# Mutations in a nanobody directed at a DUF4287 protein

The target was a DUF4287 domain-containing protein from Alphaproteobacteria.

Target sequence: MSFQAYLDTIQAKTGLDADALKAGADAAGLAIGGVLKPDVKAGQVVAWGKDELGLGHGHAMAVYALLSGQRKPGD

Starting nanobody, numbered sequentially along the chain: QLQLVESGGGLVQAGGSMRLSCAASGSISPFAMGWHRQAPGKQRELVAAITPIGTNYDDSVKGRFTISRDNTKNTVYLQMNSLKVEDTAVYYCARLRLANYRAKYWGQGTQVTVSS

Backbone model:
């Protein structure tokens, strides 16, 4: 499954595209300008994705990959 | 901490209309927002929710109440039409988890009293 396919599934489930995920992370205090703060660990992002967005682990890890800059839309 | 402040409540005659506002201290996008109400002696109940996907209403208010939001003003609204005495309650604004619609942050409430 491509990274974009993970993002597409997240959007279908939550209504949030990549920009909205970044805005949500900012509002949650996990990121600044859509980029994770230095002290934020993958586990914190995953917990946020599960608790706030209702994502399974794999999709919550995709949010971490997006916010950490490891992946980008279209990958 | 997100702060939520409701306004617009008061006394209204049955059949009348009223608009509630909820001002948030920070961004409410992209989260879900809801209006709950609590009548005397009853449990607080969700009456309307708005999410990035759409809106949802309790059956008792469908067709009479409309939830809306202005994300640029961090404000949520509840337009209440064709009000009934049964709508009398304290109305609470809430920020909801998209996962399960359970409230994470609550406002302090605004009283709506519908007289016959």
């Amino acid at each position: 499954m491509s990274f974009q396919a993970y993002l597409d599934t997240i959007q279908a489930k939550t209504g949030l595209d990549a920009d909205a995920l970044k805005a949500g992370a900012d509002a949650a205090g996990l990121a600044i300008g859509g980029v994770l703060k230095p002290d934020v660990k993958a586990g914190q992002v995953v917990a946020w994705g599960k608790d706030e967005l209702g994502l399974g682990h794999g999709h919550a890890m995709a949010v971490y990959a997006l916010l950490s800059g490891q992946r980008k839309p279209g990958d | 901490q997100l702060q939520l402040v409701e306004s617009g409540g008061g006394l209204v005659q049955a059949g009348g209309s009223m608009r509630l506002s909820c001002a948030a201290s920070g961004s409410i996008s992209p989260f879900a927002m809801g209006w709950h109400r609590q009548a005397p002696g009853k449990q607080r109940e969700l009456v309307a929710a708005i999410t990035p996907i759409g809106t949802n209403y309790d059956d008792s208010v469908k067709g009479r109440f409309t939830i809306s939001r202005d994300n640029t003003k961090n404000t949520v609204y509840l337009q209440m039409n064709s009000l009934k005495v049964e709508d009398t309650a304290v109305y609470y604004c809430a920020r909801l988890r998209l996962a399960n619609y359970r409230a994470k942050y609550w406002g302090q409430g605004t009283q709506v009293t519908v007289s016959s």

Nothing here was measured; every structure and outcome is a computed prediction.

## L98V

The first mutation shortened L98 in the binder's CDR3, which lay against target L16 and L53 and shared a backbone hydrogen bond with target E52. The variant's affinity was estimated to be far lower than that of the starting nanobody, which remained the working design. No reliable binding arrangement emerged. Valine may have been too short to reach the target's leucines.

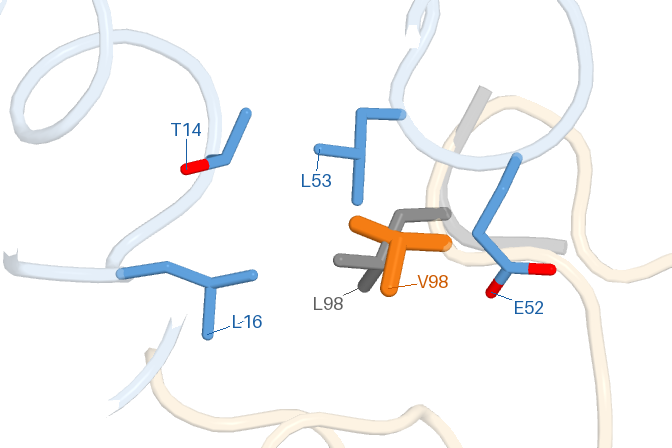
L98V near target T14, L16, E52 and L53, with the old side chain gray, the new one orange and target residues blue. Throughout, dashed lines are the polar contacts of just the one model drawn; a bond that most other predictions lack is treated as absent in the text.

## L98I

The same leucine, resting on target L16 and L53, was changed to its isomer. Against the target, this variant was predicted to perform better, and it became the working design. I98 kept the leucine's contacts and added target T14, while binder R97 and A99 gained packing with target D51 and L53, respectively. Isoleucine branches near the backbone like valine but has an additional carbon, a combination that probably filled this nonpolar patch better.

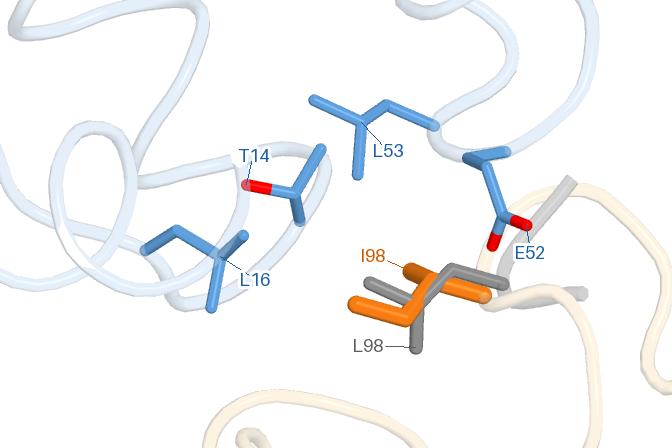
L98I beside target T14, L16, E52 and L53.

## R97N

Consider R97N, which replaced a CDR3 arginine that leaned on target D51 and E52 and formed a salt bridge with D51. Relative to the working design, predicted affinity was sharply lowered, and the mutation was discarded. The complex could not be modelled with confidence, plausibly because a short, neutral amide could not replace the charge pairing.

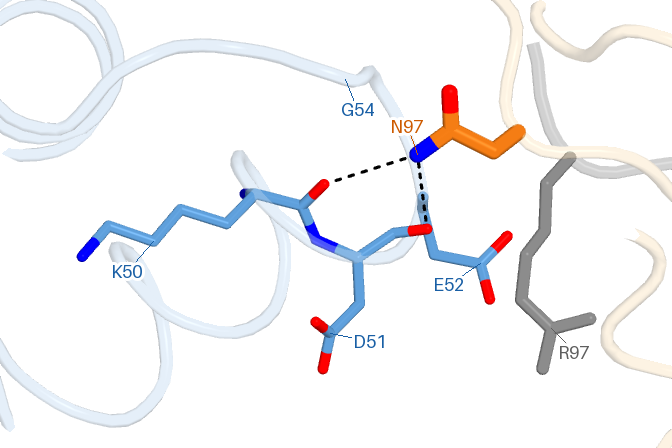
R97N with target K50, D51, E52 and G54.

## R97S

Serine was next substituted for the arginine paired with target D51. The estimated affinity fell far below that of the working design, so arginine stayed. S97 touched only target E52, and in CDR1, P30 lost target A23 while F31 moved from target G24 and W48 to A27. Loss of the salt bridge was the likely cause.

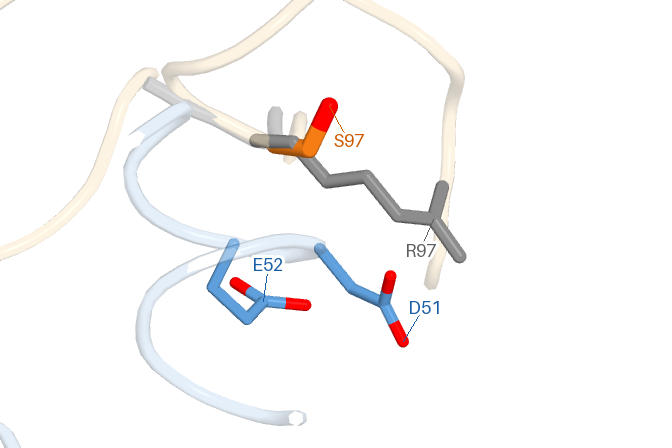
R97S facing target D51 and E52.

## A99L

A99L enlarged a CDR3 residue that touched target L53 and was hydrogen-bonded to target E52, backbone to backbone. The variant was predicted to perform much worse than the working design and was dropped. It had no dependable placement on the target. With the backbones so close, there may have been little room for leucine.

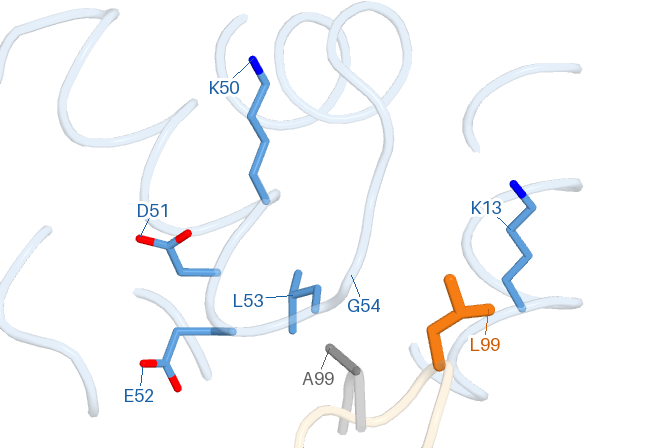
A99L near target K13 and the stretch from K50 to G54.

## P30L

In CDR1, P30L replaced a proline nestled against target L16, A20, A23 and G24. Relative to the working design, computed affinity was greatly lowered, and proline was retained. L30 reached only A20 and A23, while binder F31 lost target G24 and W48, and binder R97 lost its packing with target D51. The alanines and glycine of this target helix probably allowed a close approach that the longer leucine obstructed.

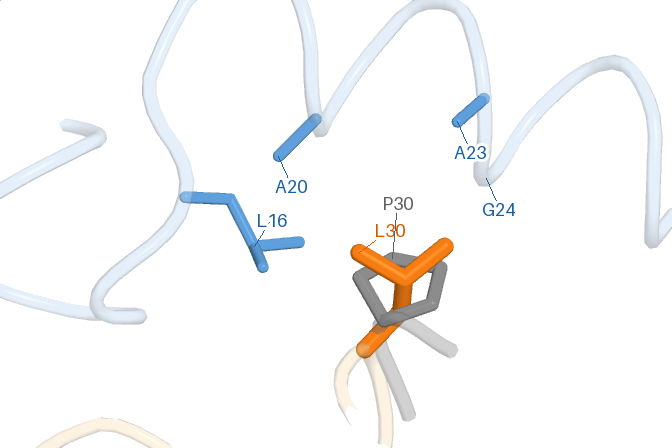
P30L against target L16, A20, A23 and G24.

## P30A/I98Y

This variant trimmed the proline on the target's A20–G24 surface and put tyrosine in place of the isoleucine touching target T14, L16 and L53. Its affinity was estimated to be far below the working design's, and neither mutation was kept. No trustworthy complex was obtained. Lost packing at position 30, crowding at 98, or both could have been responsible.

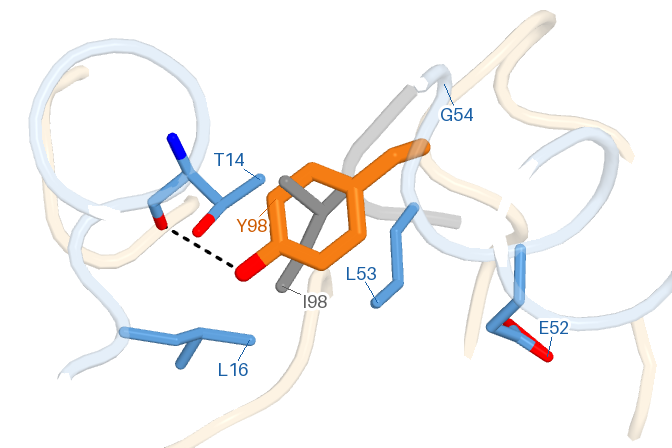
I98Y with target T14, L16, E52, L53 and G54.

## F31Y/K104R

Binder F31, in CDR1, touched target G24 and W48, and binder K104, in CDR3, formed a salt bridge with target E52. With both conservatively substituted, the variant performed far worse in prediction than the working design and was set aside. Y31 stayed against G24 and hydrogen-bonded to its backbone, but R104 only grazed E52, and binder R97 lost its contacts with target D51 and E52. The new hydrogen bond apparently could not offset the lost salt bridges, although neither mutation could be blamed individually.

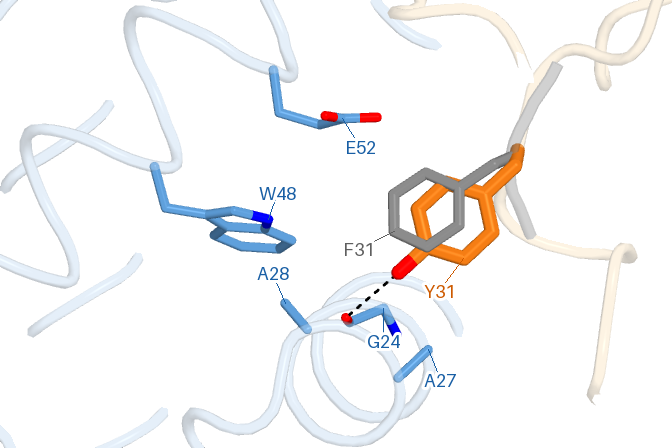
F31Y among target G24, A27, A28, W48 and E52.

## I98E

Consider I98E, which placed a carboxylate where isoleucine met target T14, L16 and L53. Expected affinity was steeply lowered relative to the working design, which kept its isoleucine. The variant's position on the target was uncertain. A negative charge was presumably costly to bury against leucines, especially near the target's acidic D51 and E52.

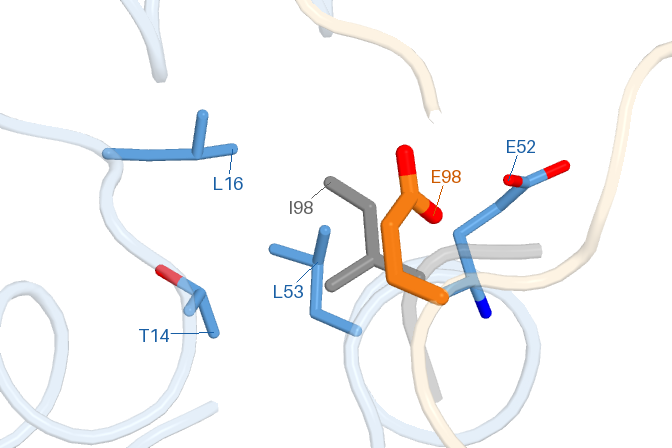
I98E laid onto the earlier design's pose, with target T14, L16, E52 and L53.

## R95I

R95I removed a CDR3 salt bridge to target E52. The variant's affinity was estimated to be much lower than that of the working design, and it went no further. I95 made no lasting target contact. Binder R97 gained a salt bridge to E52 but lost packing with target D51, and binder F31 shifted from target G24 and W48 to A27. The rearrangement seemed a poor substitute for a separate positive partner for E52.

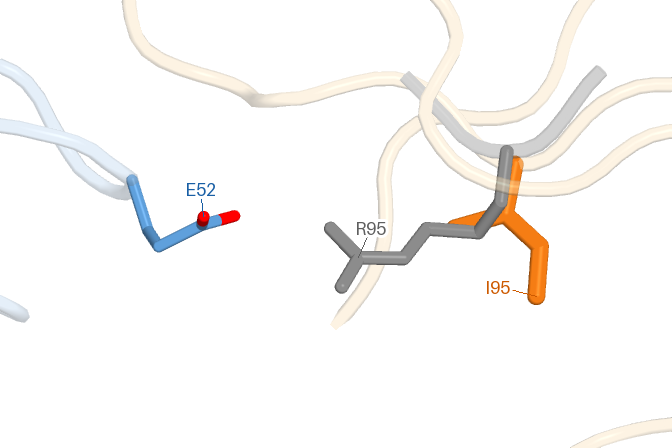
R95I and target E52.

## P30V/R97K

Valine replaced the proline on target L16, A20, A23 and G24, while lysine replaced the arginine paired with target D51. Against the target, the variant was predicted to perform better than the working design, and both mutations were carried forward with L98I.

V30 covered A20, A23 and G24, and K97 preserved the arginine's packing and salt bridge. Binder F31 exchanged target G24 and W48 for A27, and binder K104 lost its salt bridge to target E52 in this model. Retaining a compact side chain at 30 and a positive charge at 97 probably made the pair acceptable, but the contacts did not explain the gain or assign it to either mutation.

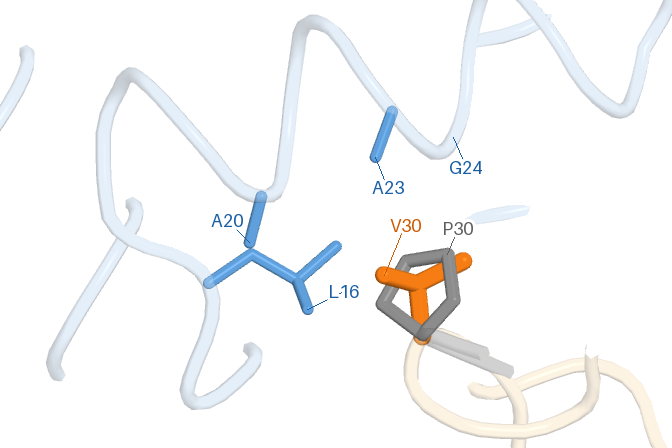
P30V beside target L16, A20, A23 and G24.

## I53R/Y101L

This pair altered I53 in CDR2, which lay on target T14 and G15, and Y101 in CDR3, which had no persistent target contact. Predicted affinity was neither appreciably raised nor lowered, so the working design stood. R53 kept the same contacts, and L101 remained free of the target. The arginine's hydrocarbon stem may have stood in for isoleucine.

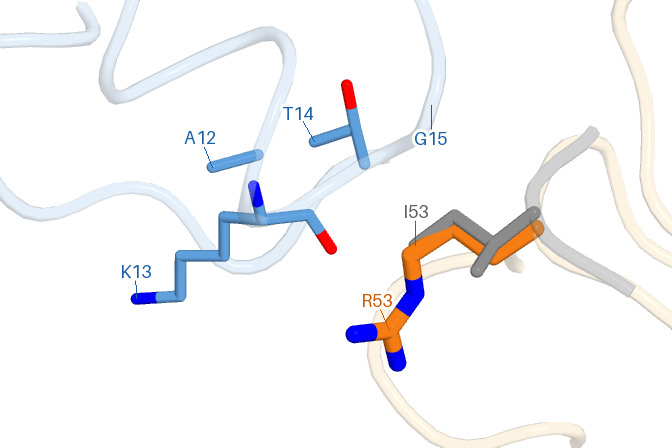
I53R along target A12, K13, T14 and G15.

## T51S/Y101L

Y101L was then combined with T51S in CDR2; neither original residue steadily touched the target. The variant's affinity was estimated to be higher than that of the working design, which it replaced. Neither new residue made a stable target contact, so the interface offered no explanation. An effect on loop conformation was possible, but neither mutation was tested alone.

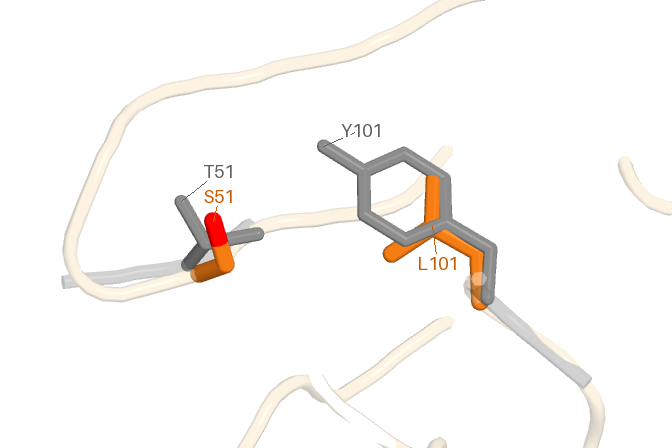
T51S/Y101L, with no target residue close enough to be drawn.

## L96Y/K97Y

In CDR3, tyrosines replaced L96, which brushed target E52, and K97, the salt-bridge partner of target D51. The variant was predicted to perform far worse than the working design and was not retained. Y96 remained marginal, while Y97 lay against D51 and E52 without a charge to offer. Binder K104 gained a salt bridge to D51 and binder I98 a hydrogen bond to E52, but binder V30 lost target A23 and G24, and binder P52 lost target G15. The result fitted a need for positive charge at 97, though L96Y may have contributed.

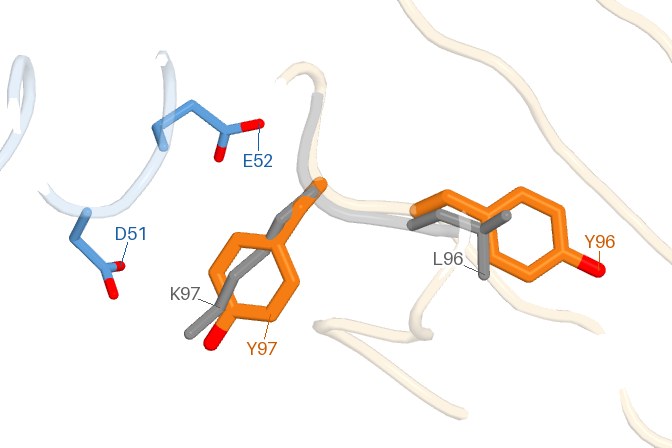
L96Y/K97Y facing target D51 and E52.

## F31N/I98R

Consider F31N/I98R, which put polar side chains where phenylalanine touched target A27 and isoleucine touched target T14, L16 and L53. Relative to the working design, modelled affinity was greatly lowered, and the pair was dropped.

N31 hydrogen-bonded to target E52. R98 lay against target T14, E52 and L53 and bonded to the T14 backbone, but lost L16. Its backbone pairing moved from E52 to target D51, which binder A99 also engaged. Binder V30 slid from target A20 and A23 to L16, and binder P52 left target G15. Together, the mutations appeared to shift the interface, trading nonpolar packing for less valuable hydrogen bonds.

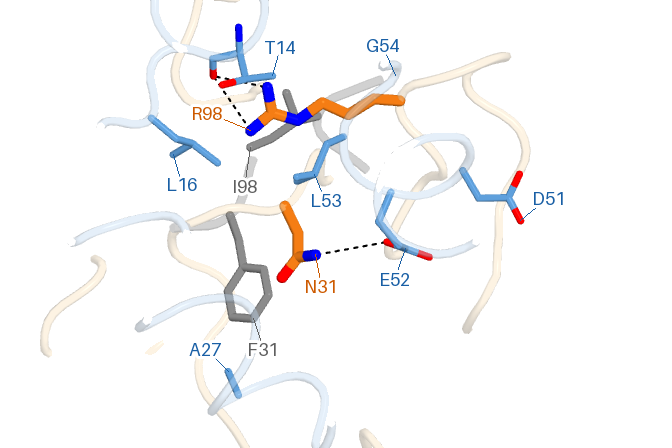
F31N/I98R with target T14, L16, A27 and D51 through G54.

## V30A

V30A shortened the CDR1 valine covering target A20, A23 and G24. The variant's affinity was estimated to be lower than that of the working design, so valine stayed. A30 only skimmed those residues and target L16, suggesting that a methyl group was too small to fill the space.

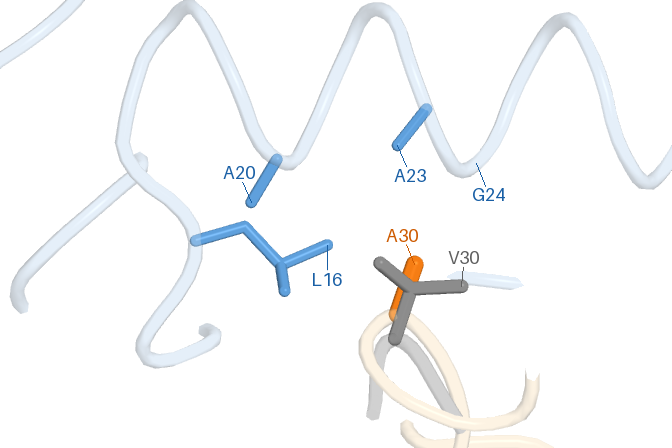
V30A near target L16, A20, A23 and G24.

## P30V/T51S/R97K/L98I/Y101L

The best design overall combined these five mutations: QLQLVESGGGLVQAGGSMRLSCAASGSISVFAMGWHRQAPGKQRELVAAISPIGTNYDDSVKGRFTISRDNTKNTVYLQMNSLKVEDTAVYYCARLKIANLRAKYWGQGTQVTVSS

It was predicted to bind far better than the starting nanobody, and its interface was modelled with confidence.

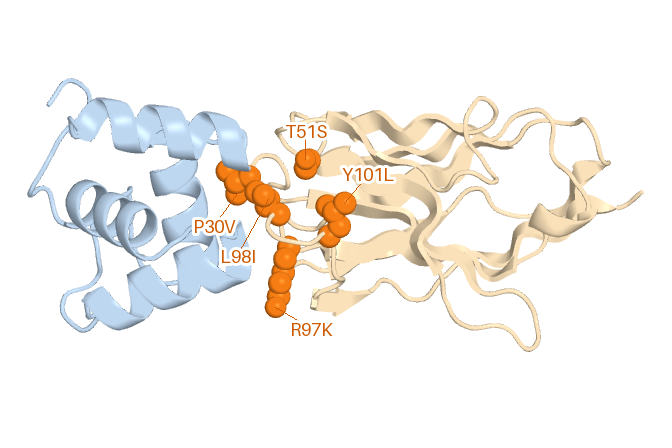
The final complex, with the target pale blue, the binder pale orange and the side chains that differ from the start as orange spheres.

## What the target favored

The predictions favored positive side chains opposite the target's acidic pair: lysine or arginine at binder position 97 for D51, and arginine at 95 for E52. Binder K104 also paired with E52 in the final model, although an earlier gain had come without that bridge. Alongside these charges, isoleucine at 98 best suited target T14, L16 and L53, alanine was preferred to leucine at 99, and both backbones bonded to that of E52.

On the target's A20–G24 helix, the predictions favored a compact nonpolar residue at binder position 30, valine or proline, with leucine apparently too long and alanine too small. Binder F31 added packing at target A27, and binder P52 and I53 covered target K13 through L16, with position 53 seemingly more tolerant.

The changes to avoid, on this computed evidence, were removing the positive charge at 95 or 97, adding bulk at 99, and shortening or charging the side chain at 98. Variants that gained hydrogen bonds while giving up salt bridges or close nonpolar packing were predicted to lose by the exchange.